Interviewer: The target is a ferritin-like domain-containing protein from Chloroflexota: MTMQNSNDLFIHDLSDMYDAEQRILQMLPAMAQECNNNDLKDAFKQHEQETRQQVLNLEQCFQKLGSQPDRSACYVIAGLKQEHDAFLKENPTQDLITMFDAGGAAKTEAYEIASYRGLVEKANMMGQTQCAQLLKQNLDQEMAMAQRVEKISRKIDQQMIAPQP

The starting nanobody, numbered sequentially, is: QVQLQESGGGLVQAGGSLRLSCAASGSTSSIFYMGWYRQAPGKEREQVAGISRAGITSYADSVKGRFTISRDNDTVYLQMNSLKPEDTAVYYCAAYSISDDPEAGAEEYWGQGTQVTVSS

In silico complex, binder last:
């Protein structure tokens, strides 16, 4: 399909986030299992359920638009997974995996927030109010998760980097 | 890998009905979306209907109200009612999955296609 207009770009960007959420949904259980901080485990477990709802919200957007997702791949999220997998091959301690996963989660949330803000604004400009509402729900969840991860990450880093006596 | 097998195409008079089937086999647990596309001679392939793992459906405007997509495990169906000559095309089943390879994009699988011909 040739990309010719702003509606095509919107469907492309929506499809990109759909792929991203599917990848994130697969990553979250492994991240919860491998980290050793209970607050971070709980955050990943809660976010898995939130991500399942975000997938449904994106599917409802496709339904309301009368469109199927295209084959767009979110290479940003795929790259974050690749960095995570490469890091694990260095045989880090579980404490270091926990620090790394908190940082990776923060990067993931920043990307999702930027992406959903753009989608919400474009959906509103297009008069797609129902899609904008669904996308705003996703955005709000990602902003809440970003704040939660930031607080947990700061606490983990303070415990790991504390000055030596 | 995923394999897709379509069936149920054929010749039908305008106003008639057909039911297409698409059976998925192989690594089907990784499929997150399945759909039907069609291609008429000399035209580009166009979307018809899709269904997610959760059962959320999407329809092109041209088939809305006449076609119904449904899913039973790894088999997807397209019930086509009130068929028009304009629906004549080769119909393709497609499935989208996430690859375990982090460098790969979403994996896209296609069936061989089944001919639907609607006579006036």
């Amino acid at each position: 399909m040739t990309m010719q207009n702003s509606n095509d770009l919107f469907i492309h960007d929506l499809s990109d986030m759909y792929d991203a959420e599917q990848r994130i949904l697969q990553m979250l259980p492994a991240m919860a299992q491998e980290c050793n901080n209970n607050d971070l485990k709980d955050a990943f477990k809660q976010h898995e359920q939130e991500t399942r709802q975000q997938v449904l919200n994106l599917e409802q957007c496709f339904q309301k638009l009368g469109s199927q997702p295209d084959r767009s791949a979110c290479y940003v999220i795929a790259g974050l997974k690749q960095e995570h997998d490469a890091f694990l091959k260095e045989n880090p301690t579980q404490d270091l995996i926990t620090m790394f996963d908190a940082g990776g989660a923060a990067k993931t949330e920043a990307y999702e927030i930027a992406s959903y803000r753009g989608l919400v604004e474009k959906a509103n400009m297009m008069g797609q109010t129902q899609c904008a509402q669904l996308l705003k729900q996703n955005l709000d969840q990602e902003m809440a998760m970003a704040q939660r991860v930031e607080k947990i990450s700061r606490k983990i880093d303070q415990q790991m980097i504390a000055p030596q006596p | 890998q995923v394999q897709l097998q379509e069936s149920g195409g054929g010749l039908v008079q305008a106003g008639g009905s057909l039911r297409l089937s698409c059976a998925a086999s192989g690594s089907t647990s990784s499929i997150f979306y399945m759909g039907w596309y069609r291609q008429a001679p000399g035209k580009e392939r166009e979307q018809v209907a899709g269904i997610s793992r959760a059962g959320i459906t999407s329809y092109a405007d041209s088939v809305k109200g006449r076609f119904t997509i449904s899913r039973d495990n790894d088999t997807v169906y397209l019930q086509m009612n009130s068929l028009k000559p304009e629906d004549t095309a080769v119909y393709y089943c497609a499935a989208y999955s996430i690859s375990d390879d982090p460098e790969a994009g979403a994996e896209e699988y296609w069936g061989q296609g089944t001919q639907v011909t609607v006579s006036s």

All structures and binding effects here are computed from modelled interfaces, not measured.

How would binding shift if the binder took on Tyr33Ser, Ala106Pro and Glu108Ala?

Designer: Tyr33 in CDR1 rests against target Tyr18, Gln68 and Pro69. In CDR3, Ala106 grazes the target and Glu108 forms a salt bridge with its Arg71. Binding would probably weaken greatly. No reliable pose emerges, perhaps because both ring and charge pair disappear.

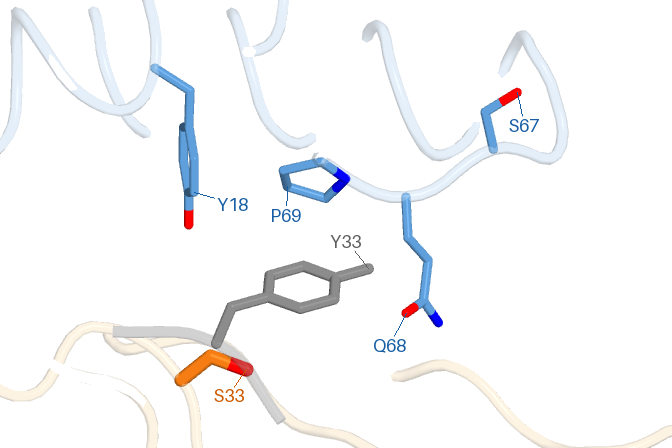
Tyr33Ser near target Tyr18, Gln68 and Pro69, with the old side chain gray, the new orange and the target blue. In every panel, a dashed line is a polar contact in that particular model; the description keeps to bonds found in a majority of the models.

Interviewer: Is Tyr33Glu alone enhancing, neutral or detrimental?

Designer: It removes the same ring, and is predicted to be strongly detrimental. The binder finds no dependable placement, suggesting a carboxylate cannot replace that aromatic packing.

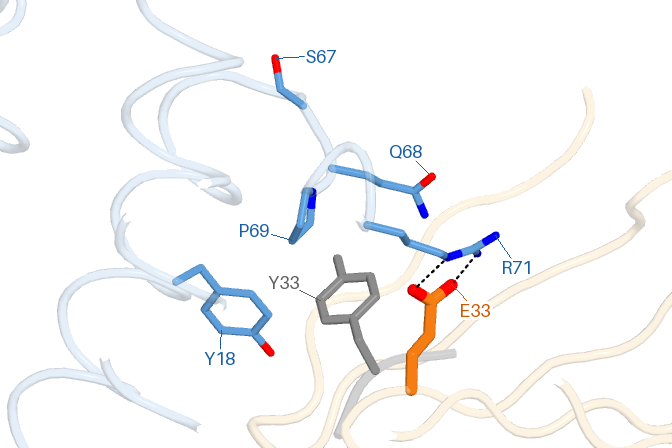
Tyr33Glu near target Tyr18, Gln68 and Pro69.

Interviewer: Do Gly50Thr, Ser52His and Ile98Val damage the interface?

Designer: In CDR2, Gly50 brushes target Gln68 and Ser52 hydrogen-bonds to target Glu59. CDR3's Ile98 lies against target Gln22, Arg23 and Gln26. Yes, binding likely suffers badly. The pose becomes uncertain, and no single change can be blamed.

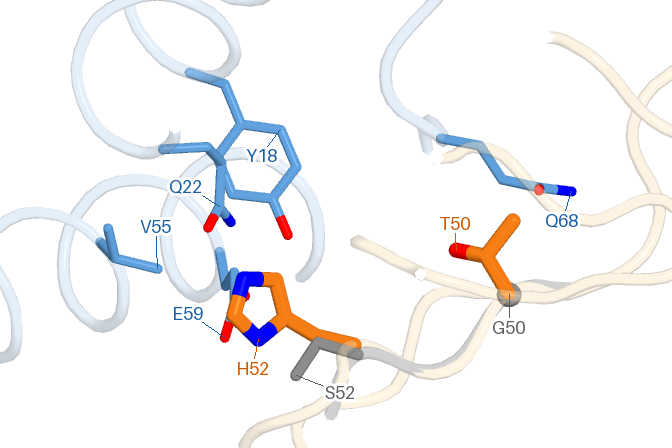
Ser52His and Gly50Thr, overlaid on the earlier pose, near target Glu59 and Gln68.

Interviewer: Which way does affinity move with Ile56Thr, Ile98Lys and Glu103Asn?

Designer: CDR2's Ile56 covers target Glu59, Gln60 and Gln63, Ile98 sits as before, and CDR3's Glu103 skims target Tyr75 and Gln82. Predicted affinity moves sharply downward. No clear pose remains, possibly because two hydrophobic contacts turn polar.

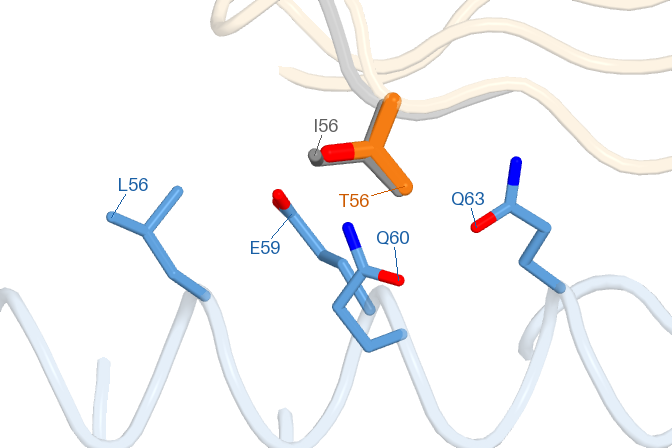
Ile56Thr near target Glu59, Gln60 and Gln63.

Interviewer: Would you expect Phe32Tyr to loosen the binder's hold?

Designer: Phe32 in CDR1 leans on target Tyr18 and Gln22. No, it tightens the predicted hold, making this the running best. Tyrosine keeps the same partners, so the contacts don't explain the gain.

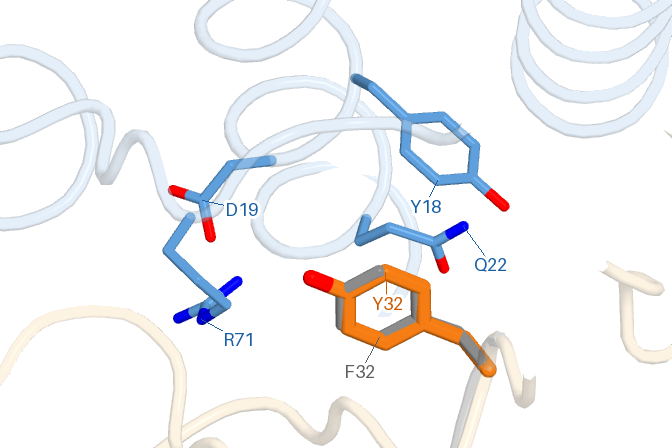
Phe32Tyr near target Tyr18 and Gln22.

Interviewer: How would binding shift with Ser58Tyr added?

Designer: CDR2's Ser58 hydrogen-bonds to the backbone of target Phe62 and Ser67. Binding would probably weaken greatly. No trustworthy pose appears; in this setting, tyrosine may be too long to make those bonds.

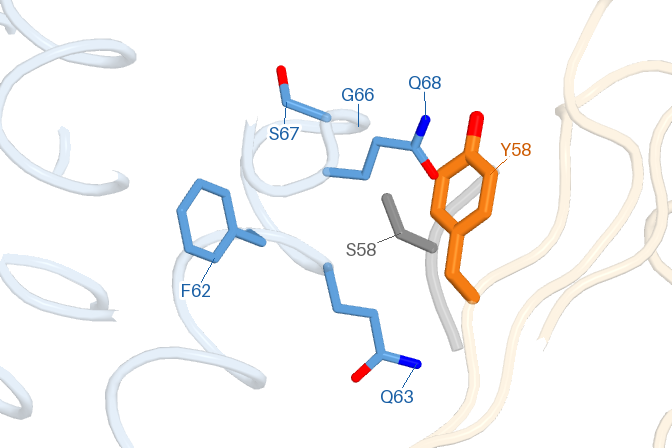
Ser58Tyr near target Phe62, Ser67 and Gln68.

Interviewer: How would you classify Ile56Met, Ile98Ala and Ala106Glu?

Designer: Both isoleucines lie on target helices, and Ala106's backbone now bonds to target Arg71. The prediction is strongly detrimental. Without a settled pose, lost isoleucine packing is only a guess at the cause.

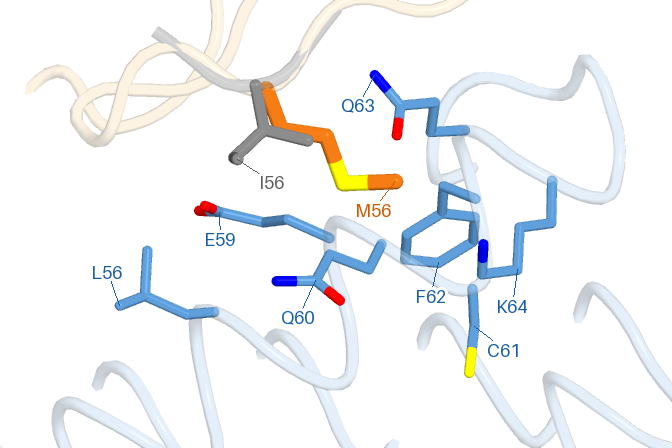
Ile56Met, overlaid on the earlier pose, near target Glu59, Gln60 and Gln63.

Interviewer: Does Ala54Phe damage the interface?

Designer: Ala54 in CDR2 just reaches target Leu56 and Glu59. Yes, binding likely suffers severely. The placement becomes unreliable, suggesting this arrangement accommodates a ring poorly.

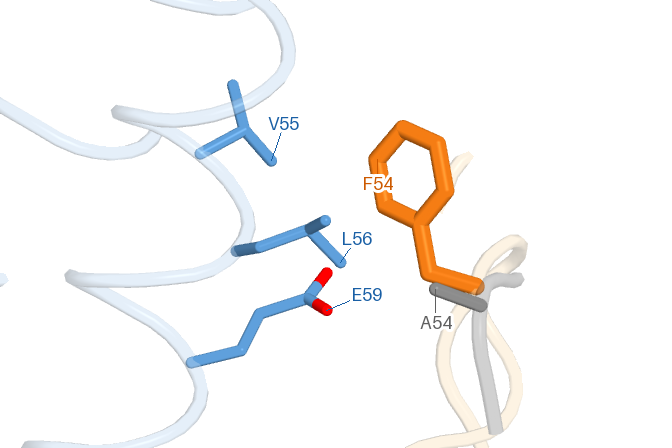
Ala54Phe near target Val55, Leu56 and Glu59.

Interviewer: Where does affinity go with Tyr32Phe, Ser52Met and Ser58Tyr?

Designer: Tyr32 touches target Tyr18 and Gln22, while the serines bond to the target's Glu59 and backbone. Predicted affinity moves upward, and this becomes the running best.

The pose shifts. Phe32 keeps those partners, Met52 lies against target Glu59 and Pro69, and Tyr58 against target Gln68. Binder Ser30, Gln47 and Arg53 gain hydrogen bonds to target Gln26, Gln68 and Gln22 respectively, while binder Tyr33 loses its packing. Ser58Tyr fares badly alone, so its effect evidently depends on its companions, perhaps through the new pose.

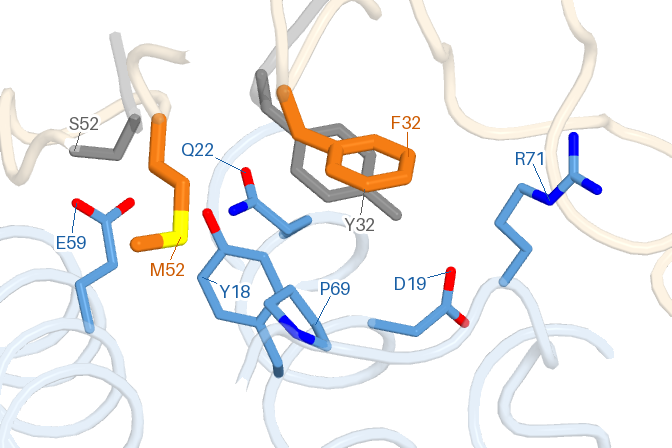
Tyr32Phe and Ser52Met near target Tyr18, Gln22, Glu59 and Pro69.

Interviewer: Would Ile98Leu loosen the hold?

Designer: Ile98 now contacts target Gln22 and Arg23. No, the modelled hold is about unchanged, and the running best stays. Leucine keeps only Gln22, but a similarly sized hydrophobic group apparently suffices.

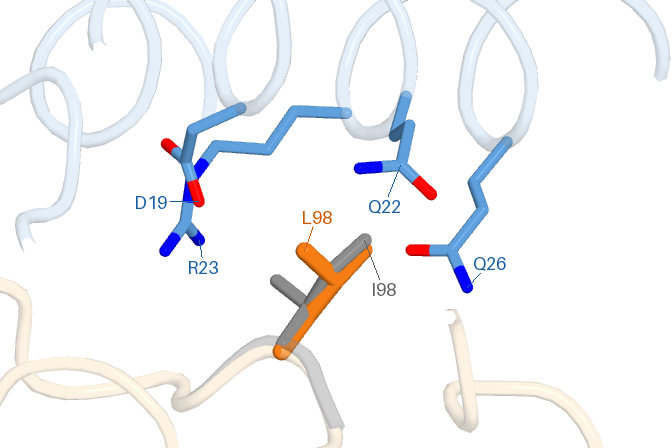
Ile98Leu near target Gln22 and Arg23.

Interviewer: How would binding respond to Ala54Phe, Ser99Gln and Pro102Gln?

Designer: Ala54 now nestles against target Val55 and Leu56. In CDR3, Ser99's backbone bonds to target Arg23, and Pro102 rests on target Tyr75 and Ala78. Binding would probably weaken greatly. Phe54 reaches target Val55 and Glu59, but binder Gly55 and Ile56 lose their backbone bonds to Glu59. Gln99 hardly makes contact and Gln102 has no steady partner, so either loop could be responsible.

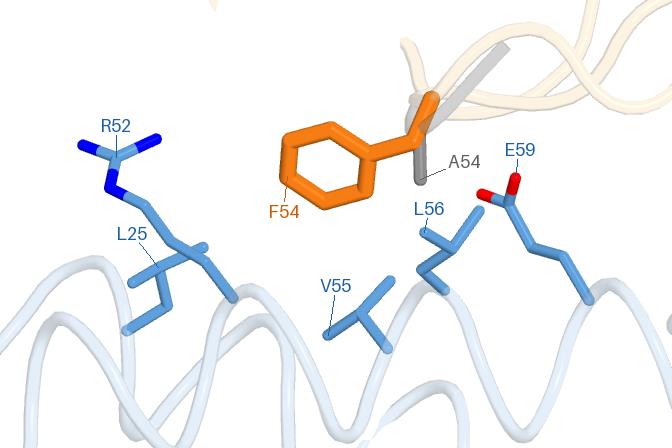
Ala54Phe near target Val55, Leu56 and Glu59.

Interviewer: Are Tyr33Gly, Met52Leu and Ile56Val together enhancing, neutral or detrimental?

Designer: Tyr33 now only brushes target Gln68, Met52 touches target Glu59 and Pro69, and Ile56 spans target Leu56, Glu59, Gln60 and Gln63. The round is predicted neutral and isn't carried forward. Leu52 keeps both partners, Val56 keeps Glu59 and Gln63, and Gly33 has no stable contact. The ring at 33 seems dispensable in this pose.

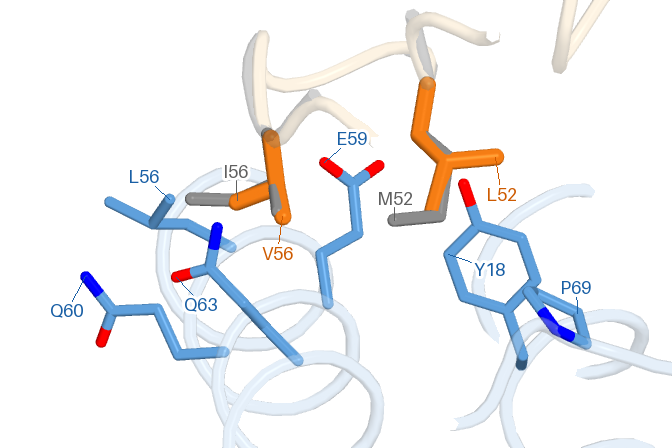
Ile56Val and Met52Leu near target Glu59, Gln63 and Pro69.

Interviewer: Do Tyr33Met, Ile98Leu and Ala104Glu damage the interface?

Designer: Tyr33 grazes target Gln68, Ile98 meets target Gln22 and Arg23, and CDR3's Ala104 has no steady partner. No, binding likely benefits, and all three join the running best. Met33 settles against target Gln68 and Pro69, Leu98 keeps both partners, and Glu104 stays free. Binder Phe32 gains a backbone bond to target Tyr18, while Ala54 loses target Val55. With Ile98Leu neutral alone, flexible methionine's packing is a plausible cause, though not an isolated one.

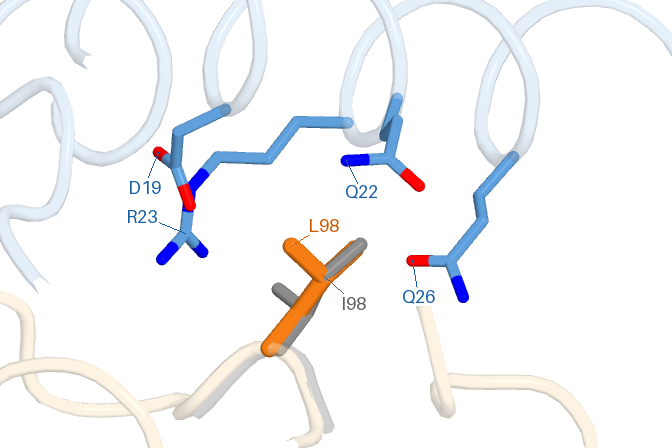
Ile98Leu near target Gln22 and Arg23.

Interviewer: Which direction does affinity take with Ala54Ser, Tyr58Phe and Pro102Arg?

Designer: Ala54 touches target Leu56, Tyr58 target Gln68, and Pro102 target Tyr75 and Ala78. Computed affinity drops steeply. Ser54 bonds to Glu59 but leaves Leu56, Phe58 keeps Gln68, and Arg102 trades Tyr75 for a bond to target Gln82. Binder Phe32 and Arg53 lose their bonds to target Tyr18 and Gln22. The new polar contacts may not repay these losses.

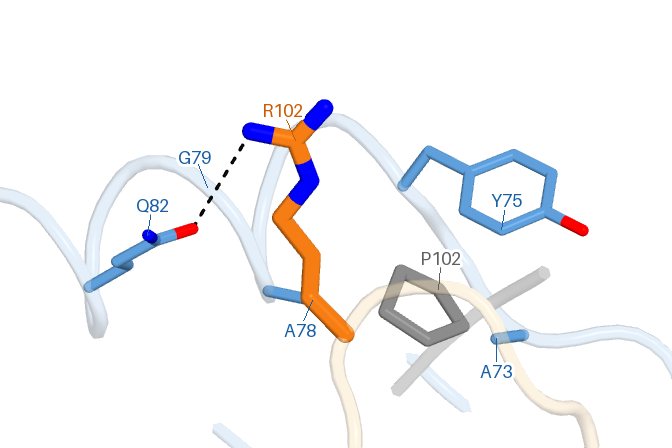
Pro102Arg near target Tyr75, Ala78 and Gln82.

Interviewer: Would you expect Ala54Arg, Tyr96Trp and Glu103Val to loosen the hold?

Designer: Ala54 sits on target Leu56, CDR3's Tyr96 presses against and hydrogen-bonds to target Arg71, and Glu103 lies on target Tyr75. Yes, the predicted hold loosens greatly. Arg54 adds contacts, including target Arg52 and Val55, but Trp96 disengages and Val103 scarcely reaches Tyr75. The CDR3 losses may outweigh anything arginine adds.

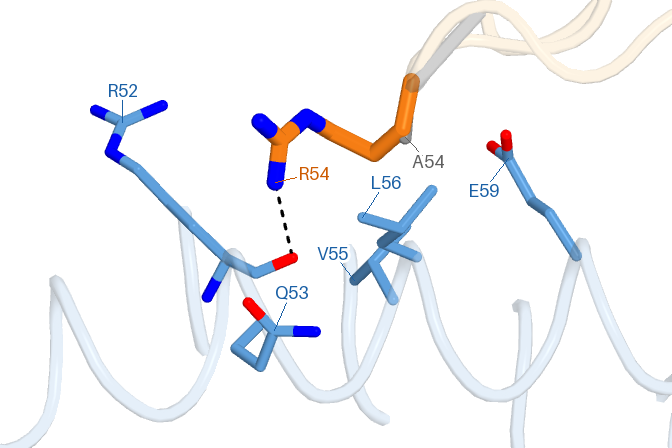
Ala54Arg near target Arg52, Val55, Leu56 and Glu59.

Interviewer: How would binding shift with Arg53Gln?

Designer: CDR2's Arg53 touches and hydrogen-bonds to target Gln22, and its backbone bonds to target Glu59. Binding would probably not shift, so arginine stays. Glutamine loses only the bond to Gln22, which apparently matters little.

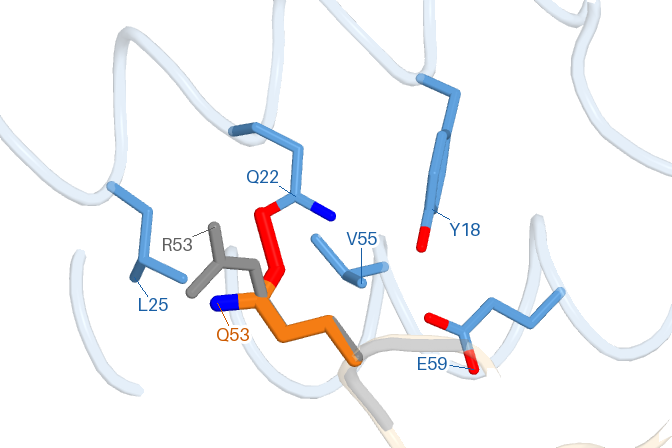
Arg53Gln near target Gln22 and Glu59.

Interviewer: Which design is best overall?

Designer: The one carrying Tyr33Met, Ser52Met, Ser58Tyr, Ile98Leu and Ala104Glu, confidently posed and predicted to bind far better than the start: QVQLQESGGGLVQAGGSLRLSCAASGSTSSIFMMGWYRQAPGKEREQVAGIMRAGITYYADSVKGRFTISRDNDTVYLQMNSLKPEDTAVYYCAAYSLSDDPEEGAEEYWGQGTQVTVSS

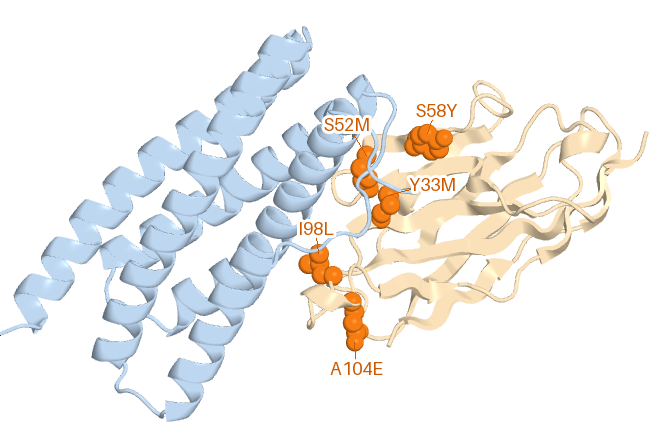
The final complex, target pale blue and binder pale orange, with changed side chains as orange spheres.

Interviewer: What does this target want from a binder?

Designer: The predictions favor a CDR2 backbone, at binder positions 53 to 56, that hydrogen-bonds to target Glu59, with alanine at 54 and aliphatic side chains at 52 and 56. They favor an aromatic ring at 32 against target Tyr18 and Gln22, and Met33 and Tyr58 around target Gln68, with Tyr58 favored only alongside other changes. In CDR3, they favor leucine or isoleucine at 98 by target Gln22, Tyr96 on target Arg71, and Pro102 and Glu103 on target Tyr75.

They argue against bulk at 54 and, from combined changes only, against polar residues at 56 or 98 and replacing Tyr96 or Pro102. Preferences also follow the pose: Tyr33 looks important before the shift and replaceable after it.